Designing a minibinder against MIX23

The target was Protein MIX23, or possibly one domain of it: MAASMNKECDCSDFMKFQECLKTMRTVDDRIIHGLNTAIPTKLFASKVDVTETCKGLYEEIIQSHQARERAIRKCVTESGDIVMELSKQRDNDMDNIELLKDLRTAQTKLRLMKSEFYVDEIVNDRTFKAFYERCGTALKFPNKPRL

The starting design was a 73-residue minibinder: SEEEEKIRKQIRRAQIVLILIGNVIDDLEQIRDILEAGGVSKSDREDIIRLLEQAEVMTNAIIFVLNFMVETL

Modelled complex:
Amino acid sequence: MAASMNKECDCSDFMKFQECLKTMRTVDDRIIHGLNTAIPTKLFASKVDVTETCKGLYEEIIQSHQARERAIRKCVTESGDIVMELSKQRDNDMDNIELLKDLRTAQTKLRLMKSEFYVDEIVNDRTFKAFYERCGTALKFPNKPRL
Amino acid sequence: SEEEEKIRKQIRRAQIVLILIGNVIDDLEQIRDILEAGGVSKSDREDIIRLLEQAEVMTNAIIFVLNFMVETL
């Protein structure tokens, strides 16, 4: 599966979107694994090697988090547009039971997709916690979280 | 202070858990509404399965957040 993210997540179904997010989040798992295995080894070799490795990993973290944020924002916007359109149709057809059902389904999808921003915040906090535990003494970074 | 920020972070995480629990409850309420309306059609069954899958995803997210909160005590 390409990690380039030229491919966009499917926003038409929450479960498909969730699978896309799970794939993107494996990037953070790989970064954490690299922090836990590569940094202790490089510390014995050279402090310069640790500094350069930590700078590279920091950039990978930022890229990963920004890509996920863009994917979530895109689907929230698209799902919000669908809710807005269905709500307008409902206002002109208040007794349409099928339309009310479609609107409630769309509202649920939007709410769940918005919730992924909150889950993503925790994923990001976890990655940064692992990063600062291994790299915090070697470098000072402007976005060090207080965890 | 550093202690105050840690407390704020844990409060924020607890608030996120409450939001995710709300999502689970809403899906379960929709399932109940389908069943109370007499829902047993193929379309109703597919809706119920979809809602259960969504509730499972949110429940797993809750567990993830709670585990992280414990790890950061």
């Amino acid at each position: 599966m390409a990690a380039s993210m030229n491919k966009e997540c499917d926003c038409s179904d929450f479960m498909k979107f969730q699978e896309c997010l799970k794939t993107m989040r494996t990037v953070d798992d790989r970064i954490i694994h690299g922090l836990n295995t590569a940094i202790p080894t490089k510390l014995f070799a050279s402090k310069v090697d640790v500094t350069e490795t930590c700078k590279g990993l920091y950039e990978e973290i930022i890229q990963s988090h920004q890509a996920r944020e863009r994917a979530i924002r895109k689907c929230v916007t698209e799902s919000g547009d669908i809710v807005m359109e269905l709500s307008k149709q409902r206002d002109n057809d208040m007794d349409n039971i099928e339309l009310l059902k479609d609107l409630r389904t769309a509202q649920t999808k939007l709410r769940l997709m918005k919730s992924e921003f909150y889950v993503d915040e925790i994923v990001n906090d976890r990655t940064f916690k692992a990063f600062y535990e291994r790299c915090g003494t070697a470098l000072k970074f402007p976005n060090k979280p207080r965890l | 202070s550093e202690e105050e920020e840690k407390i704020r972070k844990q409060i924020r995480r607890a608030q996120i858990v409450l939001i995710l629990i709300g999502n689970v409850i809403d899906d379960l309420e929709q399932i109940r509404d389908i069943l109370e309306a007499g829902g047993v059609s193929k379309s109703d069954r597919e809706d119920i399965i979809r809602l259960l899958e969504q509730a499972e995803v949110m429940t797993n997210a809750i567990i993830f957040v709670l585990n992280f909160m414990v790890e950061t005590l």

All structures and effects on binding described here were computed predictions, not measurements.

The binder laid two helices against a mostly helical target surface. On helix 1, I16, I19 and L20 covered a hydrophobic patch formed by target Y118, V119 and I122. To one side, binder K9 and R13 formed salt bridges with target D125, binder R12 paired with target E121, and binder E5 touched R146 in a target loop. To the other side, binder N23 hydrogen-bonded to target R111 and S115, binder D26 paired with target R111, and binder Q30 hydrogen-bonded to target T108.

On helix 2, D47 formed a salt bridge with target K101. Binder E53, Q54, V57 and M58 lay over target F14, M15, Q18 and L112, while binder F64, V65, F68 and T72 followed the target helix from I122 to K129. Each trial was compared with the best design so far, called the template.

1. The predicted effect of R13Y, on helix 1, was a reduction in binding. The arginine had rested against target I122 and formed a salt bridge with D125. Tyrosine kept the packing but offered the aspartate only a neutral hydrogen bond, probably a poor exchange for a complementary charge. The starting design remained the template.

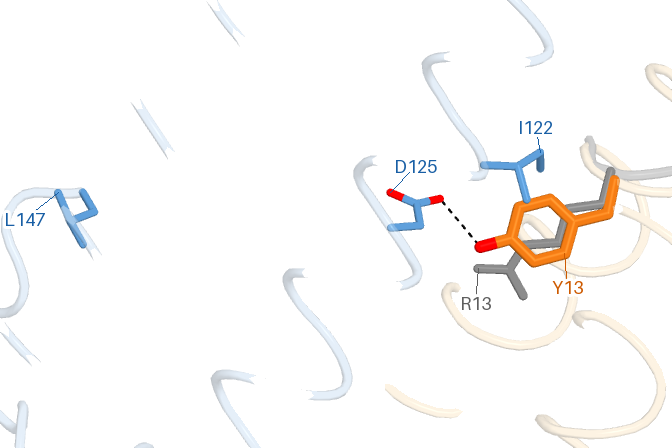
R13Y is shown with target I122, D125 and L147, with the old side chain in gray, the new one in orange and target residues in blue. The close-ups each come from a single predicted structure, whose polar contacts are dashed; only those that persist from model to model count as bonds in the text.

2. The S43E variant, altered on helix 2, was expected to bind more avidly than the template. Serine had only grazed target K101, and glutamate made no consistent contact in this model. Attraction to the nearby lysine may have helped, but the contacts did not establish a cause. S43E was carried forward.

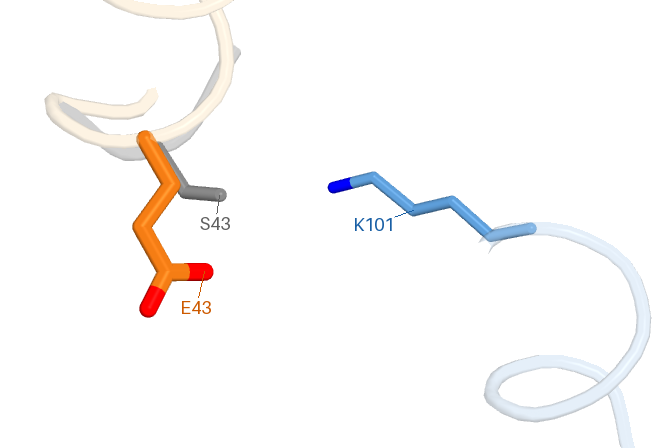
S43E is shown beside target K101.

3. Once R13Y was made on the template carrying E43, the modelled interaction was severely undermined. Tyrosine again lay against target I122 and replaced the salt bridge to D125 with a hydrogen bond. A loss in both backgrounds suggested that the positive charge mattered at this helix 1 position.

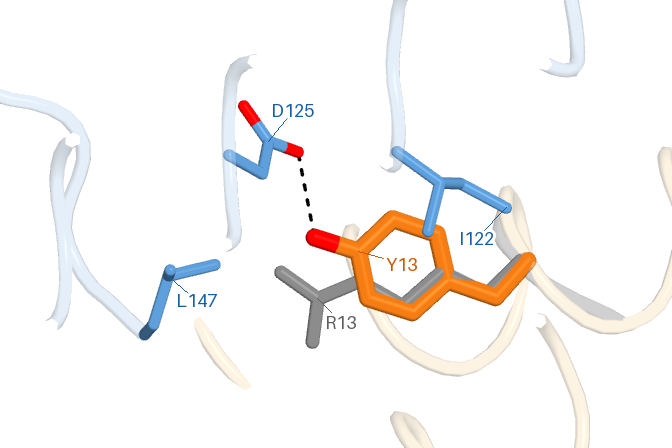
R13Y is shown with target I122, D125 and L147.

4. With V65T, on helix 2, predicted binding worsened greatly. Both side chains touched target I122, but threonine replaced a methyl group with a hydroxyl, which probably suited that hydrophobic neighbor poorly. Farther away, binder D26 lost its packing against target R111, and binder D33 lost a salt bridge that it had made with target R104 in the template.

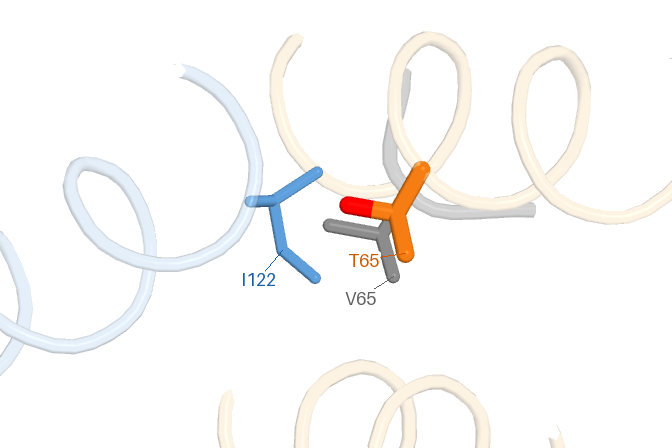
V65T is shown beside target I122.

5. Checked in silico, F68Y on helix 2 looked like a downgrade. Tyrosine retained the ring's contacts with target I122, D125, R126 and K129 and added a hydrogen bond to D125. However, binder K9 lost its salt bridge to that aspartate, and binder E5 and R13 no longer packed against target R146 and I122, respectively. The new hydroxyl may have competed for an acid that helix 1 already engaged.

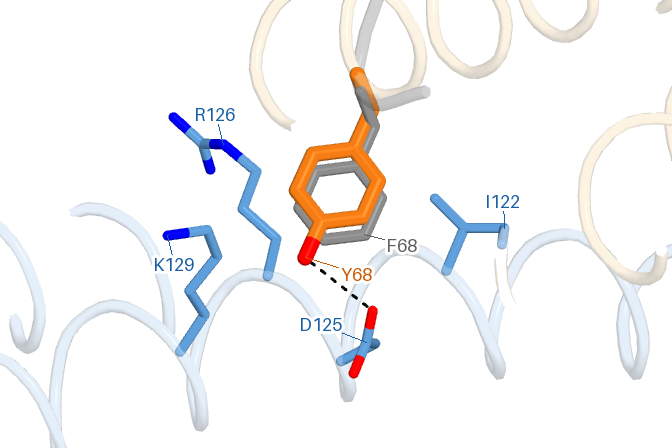
F68Y is shown among target I122, D125, R126 and K129.

6. For L20Q, on helix 1, the predicted outcome was a large loss of affinity. Leucine had rested on target V119 in the hydrophobic patch. The variant could not be placed reliably on the target, so its contacts were unknown. A plausible cause was the cost of burying a polar amide against a side chain that offered no hydrogen bonds.

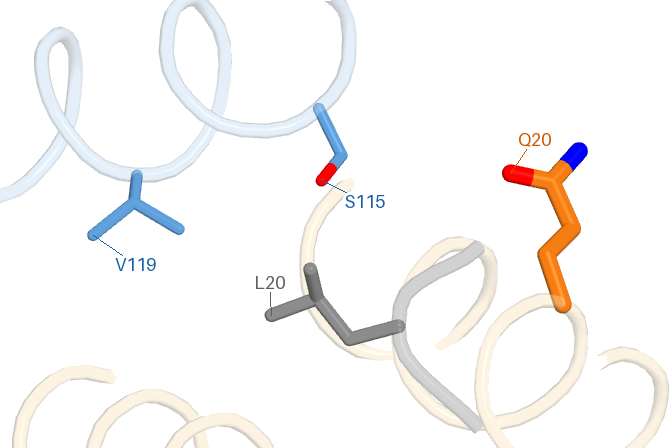
L20Q is shown with target S115 and V119, with the variant laid onto the earlier design's pose.

7. Judged against the template, the computed effect of R13L was a large reduction in binding. Leucine preserved this helix 1 position's contact with target I122 but could not pair with D125. Binder F68 also lost contact with target D125 and K129, as did binder E5 with target R146. Hydrophobic packing alone seemed unable to replace the arginine.

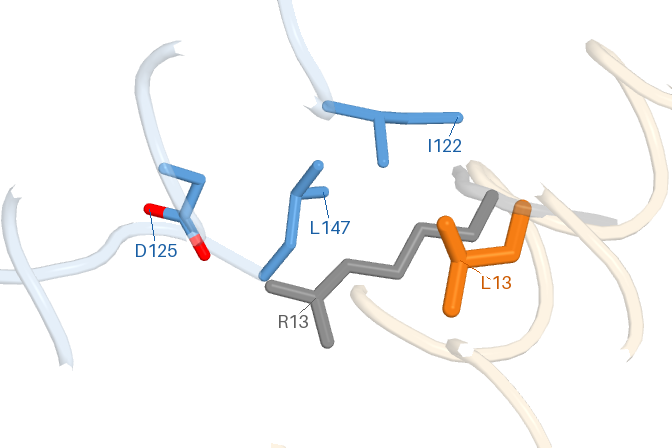
R13L is shown with target I122, D125 and L147.

8. The Q30D variant, altered on helix 1, was predicted to bind far less avidly than the template. Glutamine had lain against target R104 and hydrogen-bonded to T108. The shorter aspartate traded both contacts for a salt bridge with R104, while binder E5 and K9 lost their links to target R146 and D125, respectively. The reach and hydrogen bonding of the amide apparently counted for more than a new ion pair.

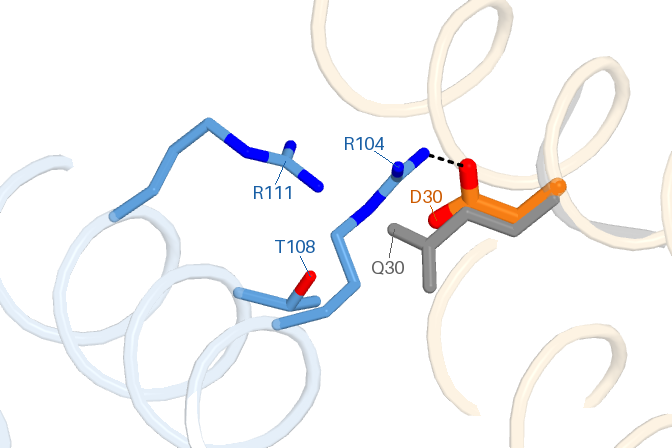
Q30D is shown with target R104, T108 and R111.

9. Once D26T was made on helix 1, the predicted interaction was weakened. Aspartate had both packed against target R111 and paired with its charge, whereas threonine kept only the packing. Binder Q30 and D33 also lost their contacts with target R104. The salt bridge may therefore have helped to seat this whole stretch of helix.

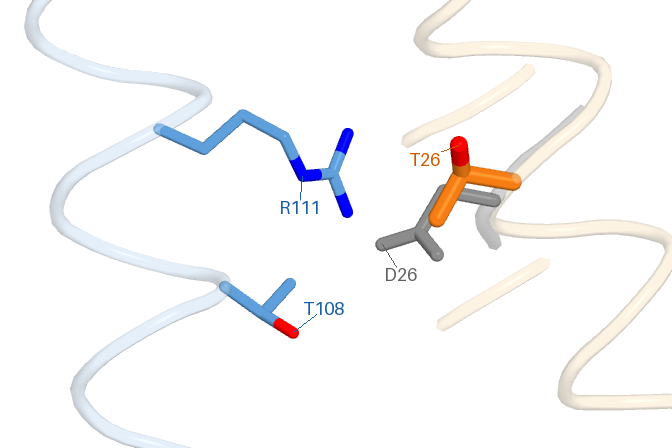
D26T is shown beside target T108 and R111.

10. With K9R, on helix 1, predicted binding improved. In the template, lysine had formed salt bridges with target E121 and D125. Arginine instead lay against R146 and L147 in the target loop and hydrogen-bonded to the backbone of R146. Its longer reach and broad guanidinium group probably secured the loop, while binder R12 and R13 remained available to the two acids. K9R joined S43E in the template.

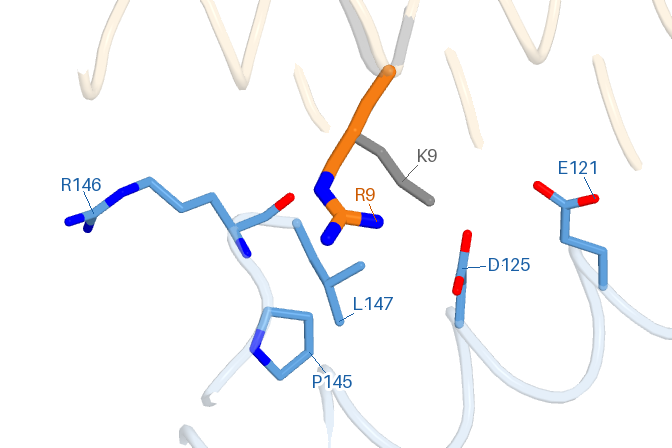
K9R is shown with target E121, D125, P145, R146 and L147.

11. In silico, T72N near the end of helix 2 appeared to be a downgrade. Asparagine kept threonine's contact with target K129 and added a hydrogen bond to it, but binder F68 lost its packing against the same lysine. A hydrogen bond at the edge of the interface, where water competes, may have been worth less than the contact with the aromatic ring.

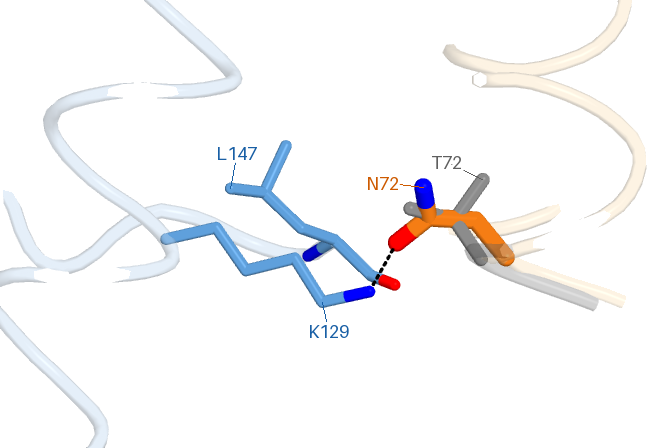
T72N is shown beside target K129 and L147.

12. For R12Y, on helix 1, the prediction was a steep loss of affinity. Arginine had formed a salt bridge with target E121, which a neutral tyrosine could not reproduce. That missing charge was a likely cause, although the variant gave no dependable bound arrangement in which to check it.

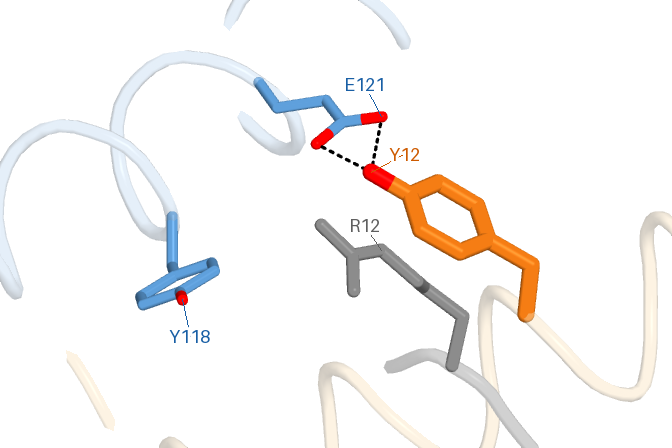
R12Y is shown beside target Y118 and E121.

13. The modelled effect of R9F, on helix 1, was a large reduction in binding. Arginine had engaged target R146 and L147, but phenylalanine found no lasting contact, and binder E5 also parted from target R146. The loop seemed to need a flexible hydrogen-bond donor more than it needed bulk.

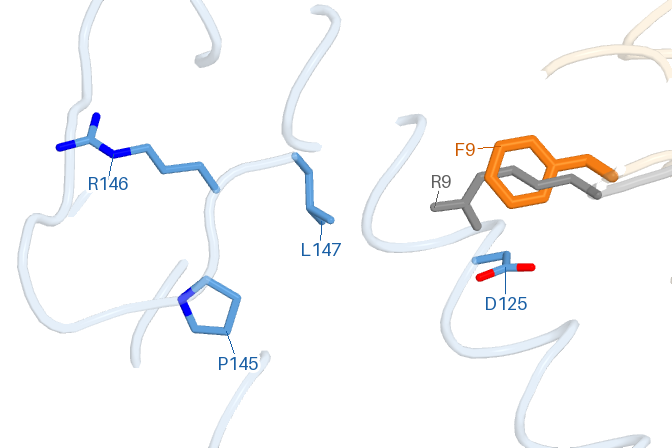
R9F is shown with target D125, P145, R146 and L147.

14. The R13F variant, altered on helix 1, was expected to bind far less avidly than the template. Its placement was too uncertain to show whether the contact with target I122 survived, and phenylalanine could not form the salt bridge to D125. Tyrosine, leucine and phenylalanine had now all fared worse here, pointing to their shared lack of positive charge.

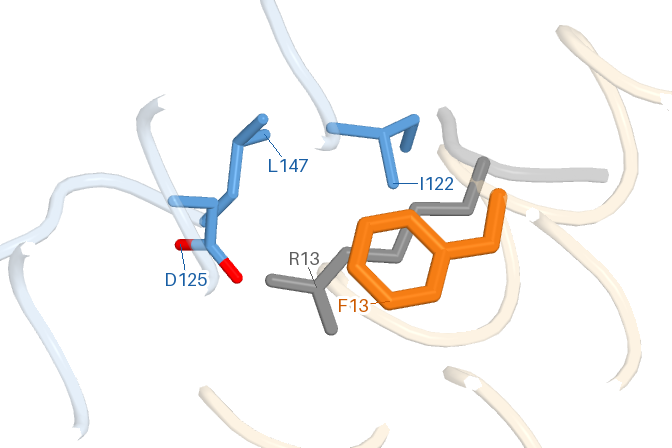
R13F is shown with target I122, D125 and L147.

15. Once D47P was made on helix 2, the computed interaction was badly undermined. Aspartate had paired with target K101, and no trustworthy binding position emerged for the variant. Proline removed the charge and, lacking a backbone amide hydrogen, probably disturbed the helix as well. This trial could not separate the two effects.

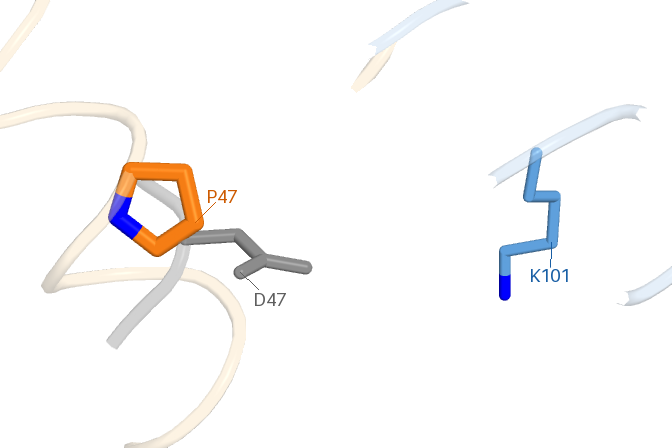
D47P is shown beside target K101.

16. With Q54L, on helix 2, predicted binding worsened sharply. Glutamine had rested against target L112, a neighbor that might have seemed well suited to leucine. The variant could not be positioned with confidence, and the original contact did not explain the loss.

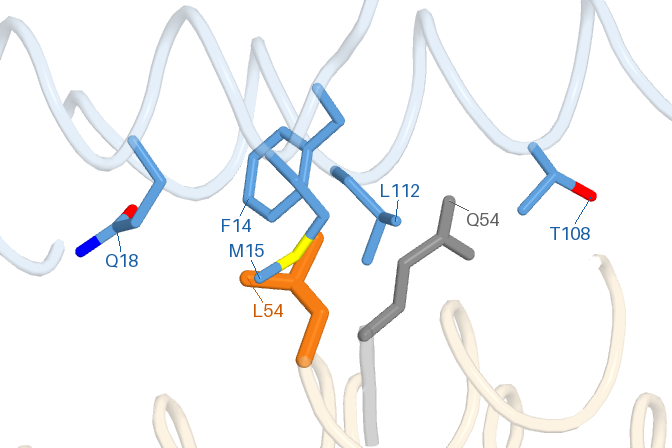
Q54L is shown with target F14, M15, Q18, T108 and L112, with the variant laid onto the earlier design's pose.

17. Assessed computationally, D26G on helix 1 looked like a major downgrade. Glycine gave up both the salt bridge and the packing with target R111, and new packing between binder R12 and target E121 did not compensate. Threonine had cost less in an earlier template, perhaps because it retained some contact, whereas glycine kept none and tends to loosen helices.

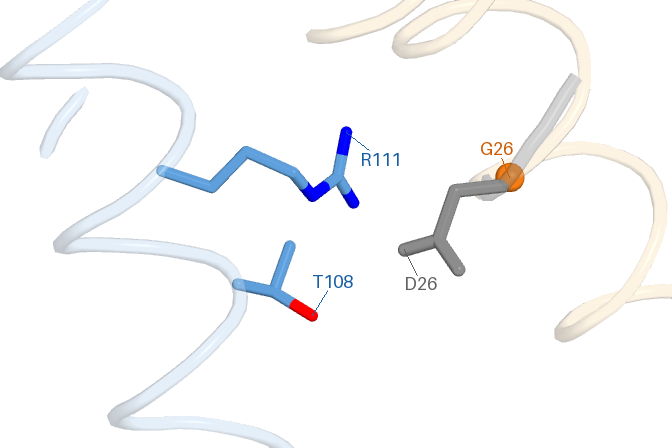
D26G is shown beside target T108 and R111.

18. For D27L, on helix 1, the predicted outcome was a gain of affinity. In the template, aspartate had formed a salt bridge with target R111; leucine instead settled against target L112. The backbone of binder G22 gained a hydrogen bond to target R111 and binder Q54 reached target M15, although binder E5 lost contact with target R146. Since binder D26 already paired with target R111, a second acid was probably less useful than hydrophobic packing. D27L was kept.

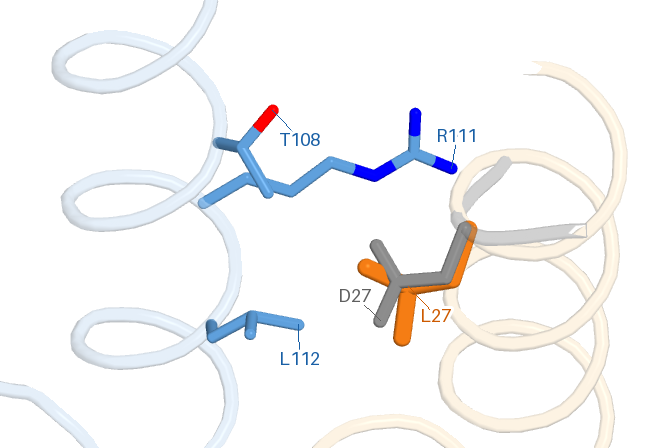
D27L is shown with target T108, R111 and L112.

The best design overall combined K9R, D27L and S43E: SEEEEKIRRQIRRAQIVLILIGNVIDLLEQIRDILEAGGVSKEDREDIIRLLEQAEVMTNAIIFVLNFMVETL

It was predicted to bind far better than the starting design, and its interface was modelled with confidence. In this complex, binder R9 hydrogen-bonded to the backbone of target L147. Binder E43 formed a salt bridge with target K101, a possible explanation for its earlier benefit, although it also lay near the like charge of target E98.

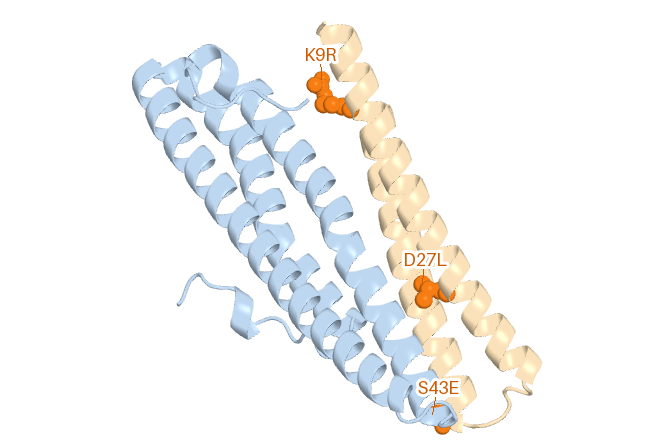
The whole final complex is shown with the target in pale blue, the binder in pale orange and the side chains changed by K9R, D27L and S43E as orange spheres.

Taken together, the predictions favored a hydrophobic center flanked by matched charges. Binder I16, I19, L20, F64, V65 and F68 covered the target surface around Y118, V119 and I122, while binder L27, V57 and M58 covered the patch around target F14 and L112. Among the charged positions, the predictions favored arginine at binder 9 for the target loop, arginines at binder 12 and 13 for target E121 and D125, aspartate at binder 26 for target R111, and acids at binder 43 and 47 near target K101. Glutamine was preferred at binder 30 and 54, each against a single alternative. Binder N23 and D33 supplied further polar contacts but were never varied.

The predictions argued against polar replacements at binder 20 and 65, uncharged residues at 9, 12, 13 and 26, and proline or glycine at the helical contact positions where they were tried. They also disfavored the extra polar bonds made by Q30D, F68Y and T72N, each of which came at the expense of existing contacts.